Interviewer: The target is a profilin-like protein from Veneridae, possibly a single domain of it: MNGLGWYHEGSILATGLDSAGNMRMSWDDHIKELQKRGADEACICGHDGNMWAKSAGFNASQREIATVIKAAKDEPISDDEKLELDKVPFMKIDSLKGEHTGCNLVSKNSGEKVFCCVACSNKAVVFVTKTGQHQRKAVGICEYQVKYLKDAGY

The starting design is a 67-residue minibinder: NNIERIIAIIYQMLEILQDIMRRREIRKLEGEEEESEADRRIDDILERIYNRLVDILLELVEELEQQ

Here is the predicted structure of the unmutated complex.
């Protein structure tokens, strides 16, 4: 069981949510929670690529994020756009099959592969990266966060 | 040309594997039953196949780009 704000009855949950059902946790708190669930790096941003919060190691630019979001929505990438995060080239592997718009990507670098799942809610886009043996778990982590945001009206 | 065809097939296989693995995860949650040893081995094998196909895809894409 996680921290205080997630397991209590209405009084503690109410300090975590306002009367409109909006999230009481900061966007930075959401990033910390994603990392606790197993994300190596994470970002939550608007659909225009403007970052609301990110983990320390998620160093993509707004332009890079916007281009990846186009790929997540199956929108065409123009010739002058590169599918990169922090200047590392990525390749789209597949689109998410569930109820969320999004995609999975893998890095094209010579080192350890970085797997990235990108999923969209109505107002937000969630990025989760993972490396190593269980990199596919990024999908579950990412989709869980997007569902939480959708249920909260984001 | 043949590399491009193999790449396309691998993309199709990856989409199918993603869907299979996703459906199996949902079934576990909905079934509320304890995961058997056989289920754990199947899921491990599926993930290993997926990761191997991604490795092959990356090698082929790199080879195509060097042409």
């Amino acid at each position: 069981m996680n921290g205080l704000g997630w397991y209590h009855e209405g009084s503690i949950l109410a300090t975590g949510l306002d009367s409109a059902g909006n999230m009481r946790m900061s966007w930075d708190d959401h990033i910390k929670e994603l990392q606790k669930r197993g994300a190596d790096e994470a970002c939550i941003c608007g659909h225009d690529g403007n970052m609301w919060a990110k983990s320390a190691g998620f160093n993509a630019s707004q332009r890079e994020i916007a281009t990846v979001i186009k790929a997540a929505k199956d929108e065409p990438i123009s010739d002058d756009e590169k599918l990169e995060l922090d200047k590392v080239p990525f390749m789209k592997i597949d689109s998410l099959k569930g109820e969320h718009t999004g995609c999975n990507l893998v890095s094209k670098n010579s080192g350890e592969k970085v797997f990235c799942c990108v999923a969209c809610s109505n107002k937000a886009v969630v990025f989760v990266t993972k490396t190593g043996q269980h990199q596919r778990k990024a999908v579950g982590i990412c989709e869980y966060q997007v569902k939480y945001l959708k249920d909260a009206g984001y | 040309n043949n590399i491009e065809r193999i790449i396309a097939i691998i993309y199709q296989m990856l989409e199918i594997l993603q869907d299979i693995m996703r459906r199996r995860e949902i079934r576990k949650l909905e079934g509320e039953e304890e995961e058997s040893e056989a289920d754990r081995r199947i899921d491990d094998i599926l993930e290993r196949i997926y990761n191997r196909l991604v490795d092959i895809l990356l090698e082929l894409v790199e080879e195509l780009e060097q042409q």

How does it sit?

Designer: It lies against the target with two helices. On the first, Y11 rests on target I93, E15 pairs with target K97, and Q18 hydrogen-bonds to target D94. On the second, E47 and Y50 meet target R136, while V54, L57, L58 and V61 cover a greasy patch around target M91 and V106. Binder D55 and E65 form salt bridges with target K113 and K108. All structures and binding changes here come from a model's assessment of predicted interfaces, not from measurement.

Interviewer: What does M21→D do to the binder?

Designer: It comes out far behind in the prediction. M21, on the first helix, only grazes target R136, and the variant has no reliable placement. An acid near arginine sounds attractive, but the methionine may be needed to hold the binder's helices together.

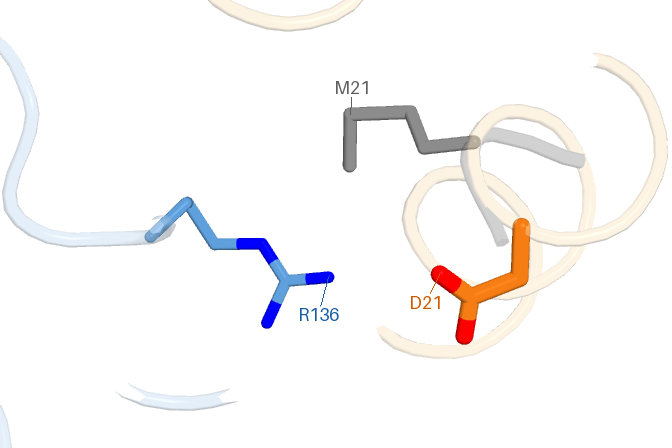
M21→D near target R136, overlaid on the earlier pose, with the old side chain gray, the new one orange and target residues blue. Dashes in these pictures mark polar contacts in a single prediction; some don't hold up in repeat predictions, and the text doesn't count them.

Interviewer: And E15→D/Y50→F/V54→T/L58→A?

Designer: That is predicted to be very harmful, and the docking becomes uncertain. The mutations shorten the acid that reaches target K97, remove the hydroxyl available to target D94, and reduce the hydrocarbon over target V106 and M91. Any of these could be responsible.

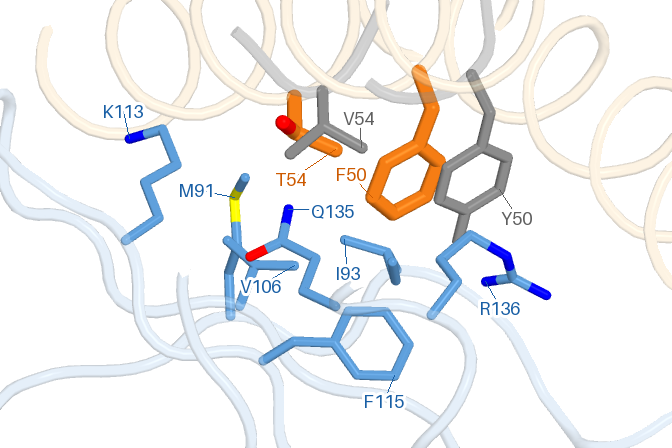
Y50→F and V54→T, with target residues including I93, V106 and R136.

Interviewer: How about L14→I/R22→F/E47→L/E65→Q?

Designer: It falls behind in the prediction, again without a trustworthy pose. Originally L14 brushes target I93 and D94, R22 lies against target K97 and G98, E47 meets target R136, and E65 pairs with target K108. Stripping charges from this polar surface may be costly, though no mutation is isolated.

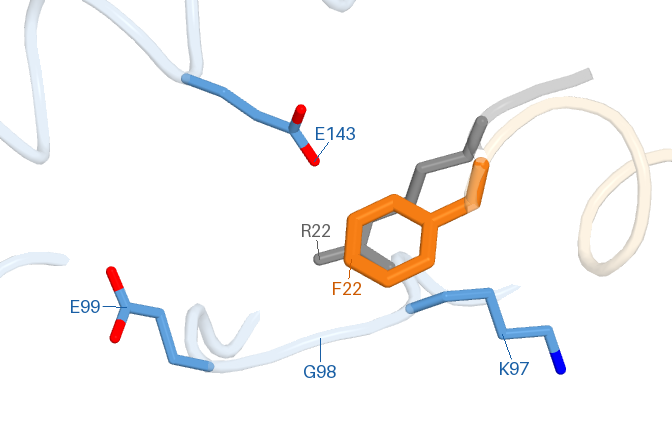
R22→F beside target K97, G98, E99 and E143.

Interviewer: What happens with Y11→D?

Designer: The predicted harm is large. The tyrosine ring covers target I93, and with aspartate the model cannot settle on an arrangement. A short acid is probably a poor partner for that hydrophobic strand residue.

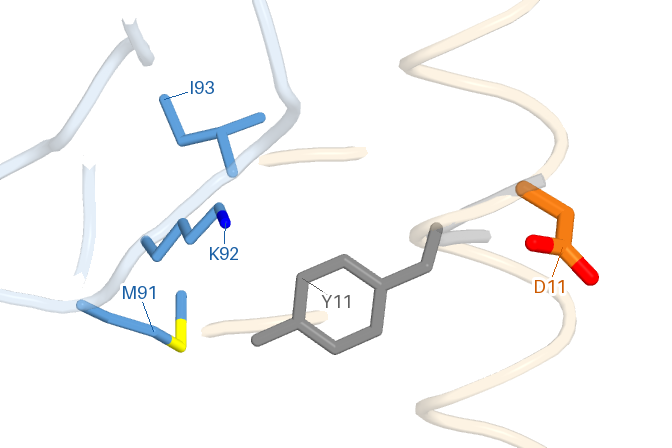
Y11→D overlaid on the earlier pose, near target M91, K92 and I93.

Interviewer: On the second helix, what about V61→F?

Designer: It comes out behind in the prediction. Phenylalanine touches target M91 just as valine does, so the extra bulk finds no new partner.

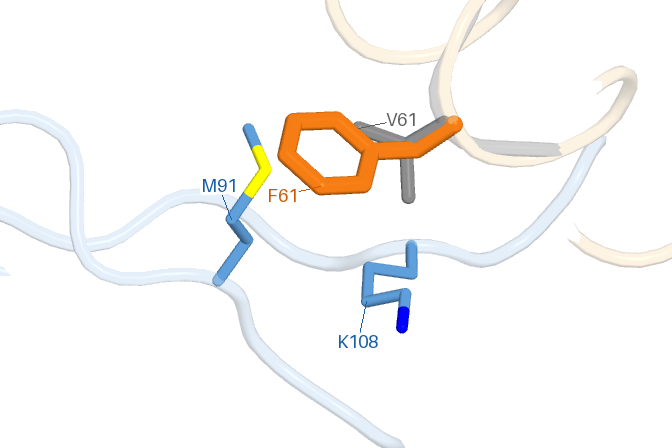
V61→F beside target M91 and K108.

Interviewer: And V61→W?

Designer: Tryptophan is also predicted to be harmful. It too meets only target M91. The contacts don't explain the loss, but both results suggest that this spot is poorly suited to a large ring.

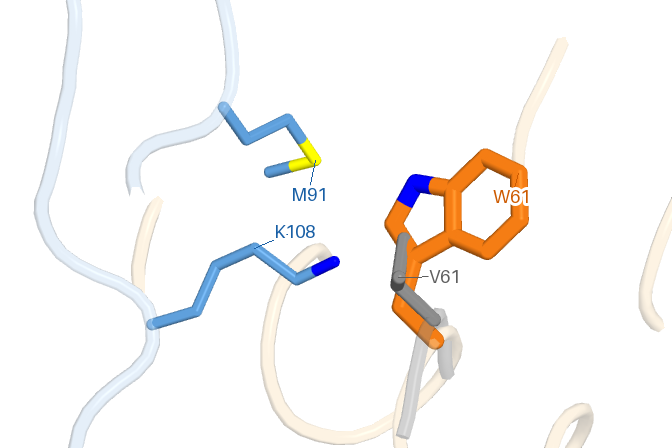
V61→W beside target M91 and K108.

Interviewer: What does I16→V/R41→E do?

Designer: It is predicted to be harmless, with no gain either. Neither position, one on each helix, has lasting contact with the target before or after, which probably explains why even a charge reversal is tolerated. The starting design remains the incumbent, the best so far.

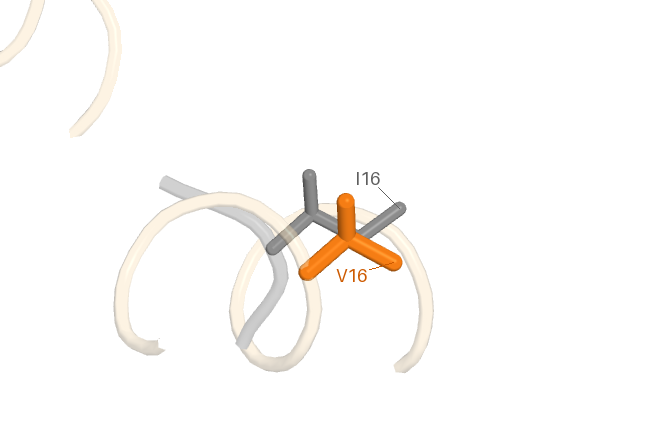
I16→V, with no target residue close enough to draw.

Interviewer: And L58→M?

Designer: The prediction puts it about level, so leucine stays. Methionine touches the same target residues, M91, V106, K108 and K113, and seems to supply similar hydrophobic cover. Elsewhere, binder R22 gains contact with target E143 and binder E65 loses its salt bridge, with little net effect.

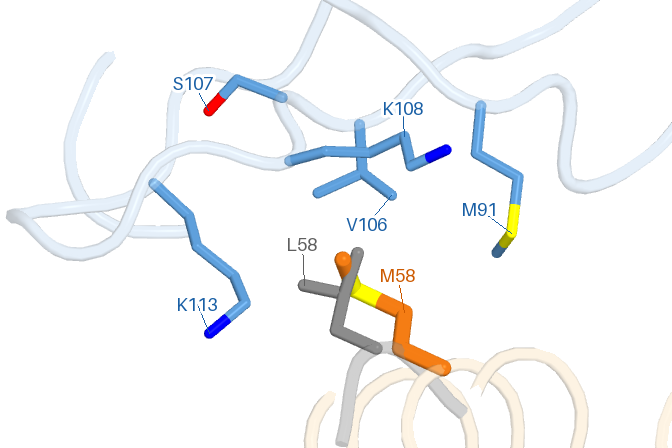
L58→M among target M91, V106, S107, K108 and K113.

Interviewer: What about Y11→R/E47→D?

Designer: This pair comes out ahead in the prediction and becomes the incumbent. Where tyrosine leaned on target I93, R11 hydrogen-bonds to the backbone of target K92 and I93. D47 keeps the contact with target R136, adds a salt bridge to it and touches target Q133. Binder Q18 and R22 also reach target V139. Both mutations plausibly add specific polar pairing, so neither gets sole credit.

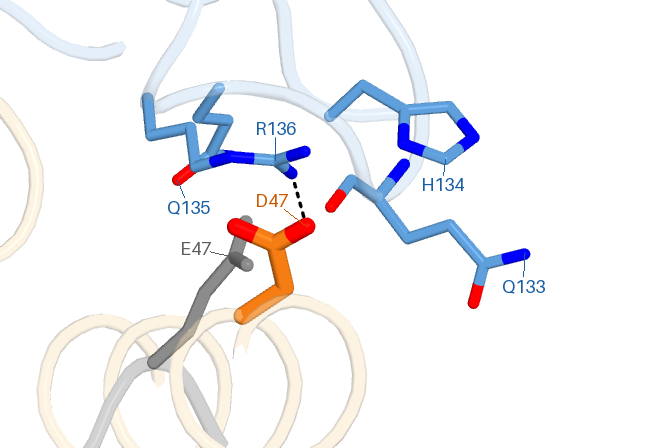
E47→D beside target Q133, H134, Q135 and R136.

Interviewer: From there, what does V54→Q do?

Designer: It is predicted to be helpful and is carried forward. Glutamine keeps valine's contacts with target V106 and K113, reaches target I93, and hydrogen-bonds to target K113 and Q135. It seems to suit the border of the greasy patch, with its stem on hydrocarbon and its amide among polar groups. Meanwhile, binder D44 gains a salt bridge to target R136 as E25 and D47 lose theirs.

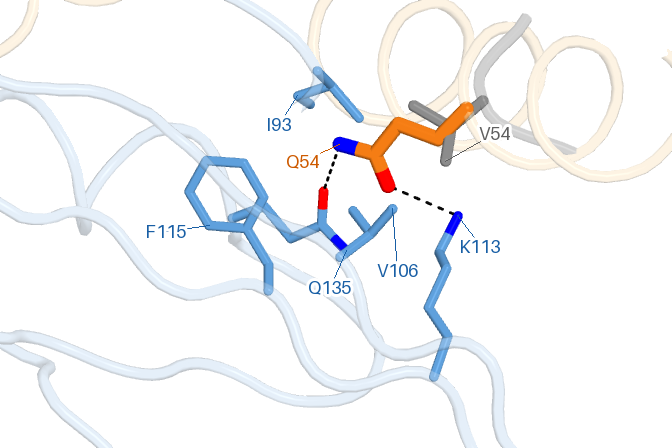
V54→Q among target I93, V106, K113, F115 and Q135.

Interviewer: And R22→F/Q54→M?

Designer: That variant trails the incumbent in the prediction. F22 lies against target K97 and G98, giving up arginine's salt bridge to target E143. M54 touches target I93, V106 and F115 but cannot make glutamine's hydrogen bonds. Either loss of polar pairing could account for the result.

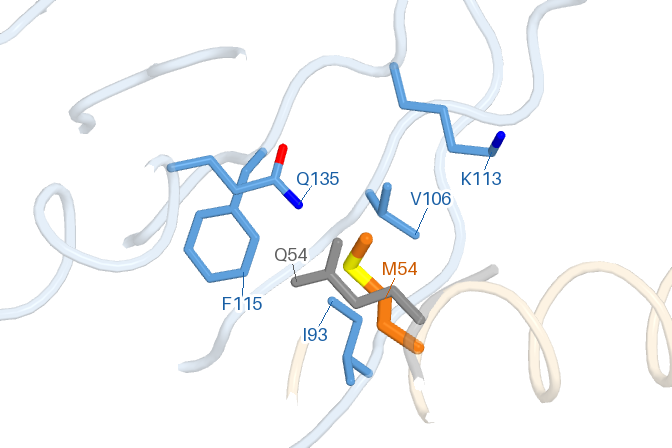
Q54→M among target I93, V106, K113, F115 and Q135.

Interviewer: How does E25→D fare?

Designer: It is predicted to be harmful. E25, on the first helix, rests against target K137 and G140, whereas the shorter aspartate forms a salt bridge with target R136. Binder D47 regains its bridge to that arginine, but D43 and D44 lose their contacts with it. The exchange apparently doesn't pay here.

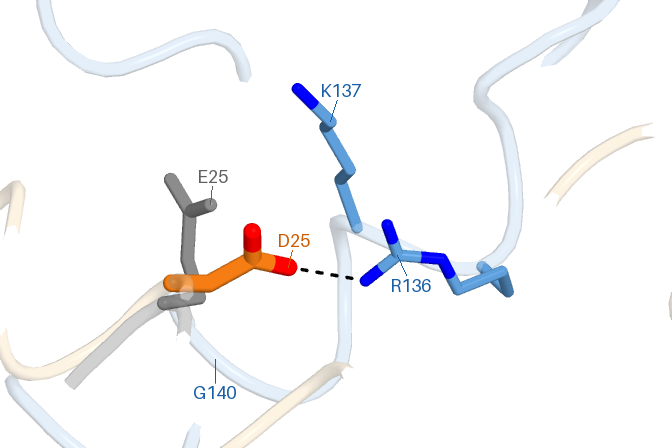
E25→D near target R136, K137 and G140.

Interviewer: What about E15→A/E25→D/D43→N/V61→E?

Designer: Together they come out ahead in the prediction, giving a new incumbent. A15 gives up the salt bridge to target K97, D25 again pairs with target R136, and N43 lets go of that arginine. E61 still touches target M91, presumably through its carbon stem. Binder Q18 trades its hydrogen bond to target D94 for one to the backbone of target R136.

Since E25→D alone is unfavorable, the gain depends on something among the other mutations. Perhaps removing the acid at 43 eases the crowding of negative charge around target R136.

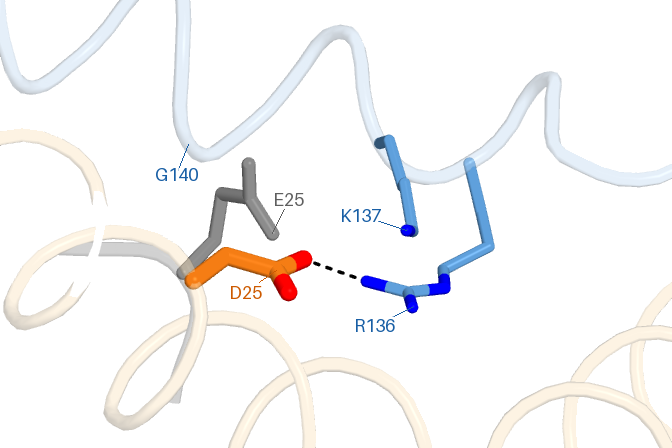
E25→D, as part of the combined mutations, near target R136, K137 and G140.

Interviewer: And A15→V/R48→H?

Designer: The pair is predicted to be neutral and isn't kept. V15 sits more closely against target D94 and K97 than alanine does, while H48 loses arginine's faint contact with target Q133. Neither contact appears to carry much weight.

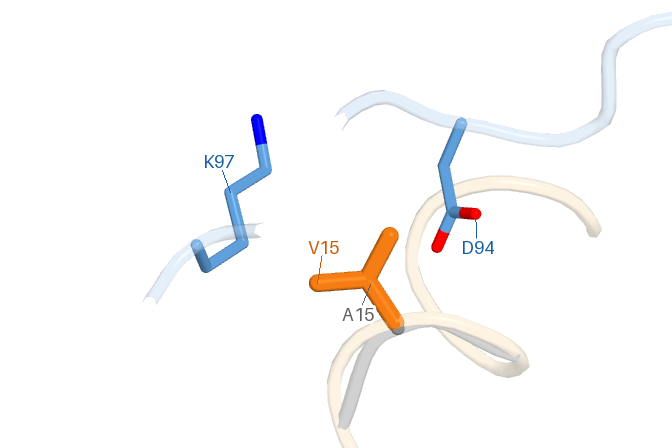
A15→V beside target D94 and K97.

Interviewer: What does D25→R do?

Designer: It lands far behind in the prediction. Arginine touches target G140 and pairs with target E143, but the bridge to target R136 is gone. Binder Q18 also leaves target R136 and V139 for target D94, S95 and K97. The new salt bridge seems a poor substitute for the first helix's hold around that arginine.

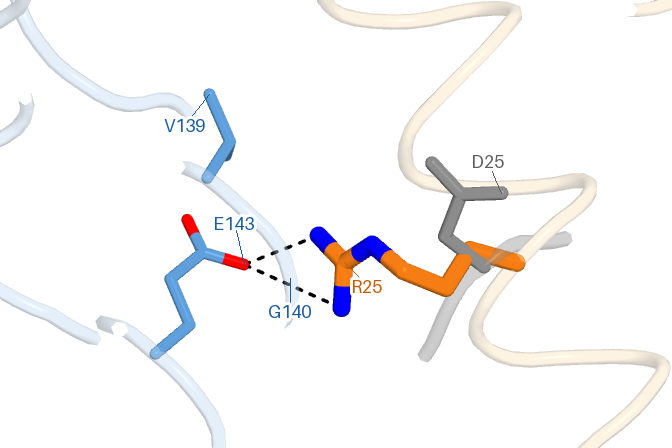
D25→R near target V139, G140 and E143, with the old binder overlaid on the new pose.

Interviewer: How about E30→V/N51→Q/L57→D/L58→Y?

Designer: The set is predicted to be harmful. V30 keeps the contact with target Y144, and Q51 moves a backbone hydrogen bond from target Q133 to G132. D57 only skims target M91, which leucine covered, and Y58 leaves target M91 and V106 for the loop around target K108. Uncovering the greasy patch is a likely cause, though the mutations aren't separated.

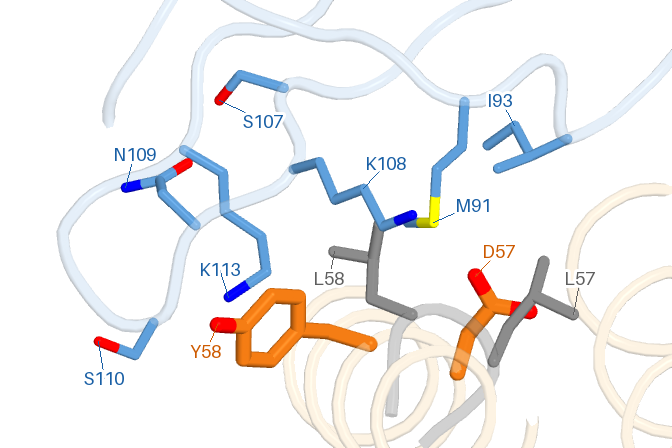
L58→Y and L57→D, with target residues including M91, I93, K108 and K113.

Interviewer: And I10→L/D47→E/N51→S/Q54→Y?

Designer: The prediction places it far behind. Position 10 stays clear of the target. E47 keeps a hydrogen bond to target H134 but loses the salt bridge to target R136, and S51 loses the bond to target Q133's backbone. Y54 still bonds to target Q135 and adds contact with target I93 and F115, while binder Q18 leaves target R136. Looser pairing around that arginine may outweigh the ring's added cover.

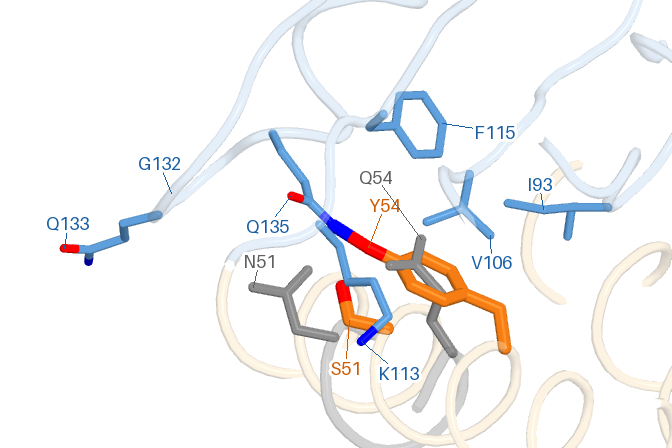
Q54→Y and N51→S, with target residues including V106, F115, Q133 and Q135.

Interviewer: What happens with D25→V?

Designer: It is predicted to be severely harmful, and the binder adopts a different pose. The bridge to target R136 disappears, and valine turns up against target M91, I93 and V106. Losing the acid while exposing a hydrophobic side chain may favor this other arrangement.

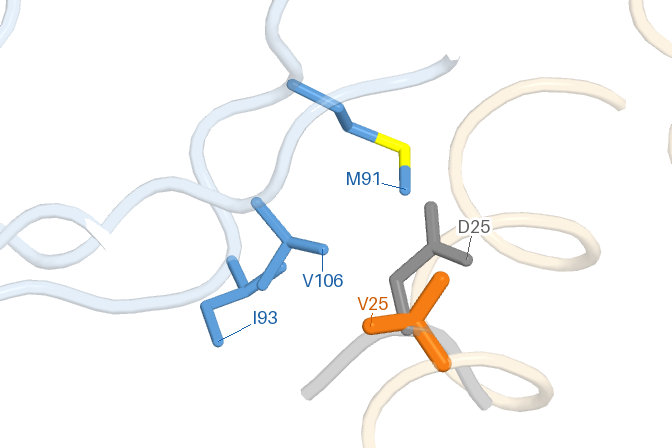
D25→V near target M91, I93 and V106, with the old binder overlaid on the new pose.

Interviewer: Which design is best overall?

Designer: The incumbent carrying Y11→R/E15→A/E25→D/D43→N/E47→D/V54→Q/V61→E. It comes out far ahead of the start in the prediction, with a confidently modelled interface, although real binding is unknown.

Its sequence is: NNIERIIAIIRQMLAILQDIMRRRDIRKLEGEEEESEADRRINDILDRIYNRLQDILLELEEELEQQ

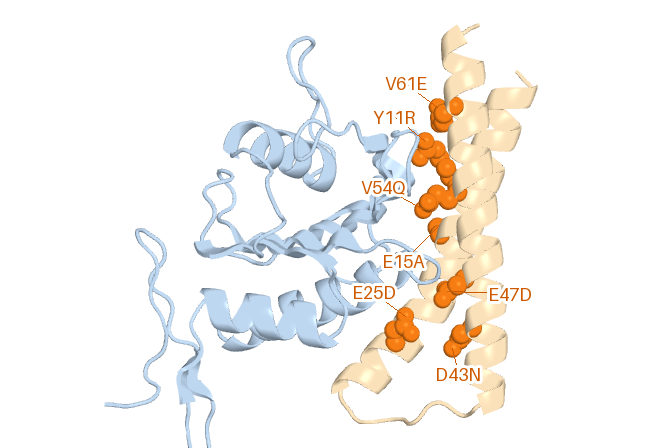
The final complex, with the target pale blue, the binder pale orange and side chains that differ from the start as orange spheres.

Interviewer: So what does this target want from a binder?

Designer: The predictions favor a binder that surrounds target R136. Short acids at 25 and 47 form salt bridges with it, M21 and Y50 lie against it, and Q18 bonds to its backbone. Aspartate at 25 is favored only in company with other mutations. Nearby, R22 pairs with target E143 and N51 bonds to the backbone of target Q133.

Over target M91 and V106, the predictions favor hydrophobic cover, with leucine at 57 and leucine or methionine at 58. Polar groups suit the borders: R11 for the target's strand backbone, D55 for target K113, and Q54 for target Q135, the clearest gain from a single mutation.

They disfavor aspartate at 11 or 21, large rings at 61, and arginine or valine at 25. Combinations that trade polar pairing for hydrophobic bulk also fare poorly, so an added contact has to be weighed against what it displaces.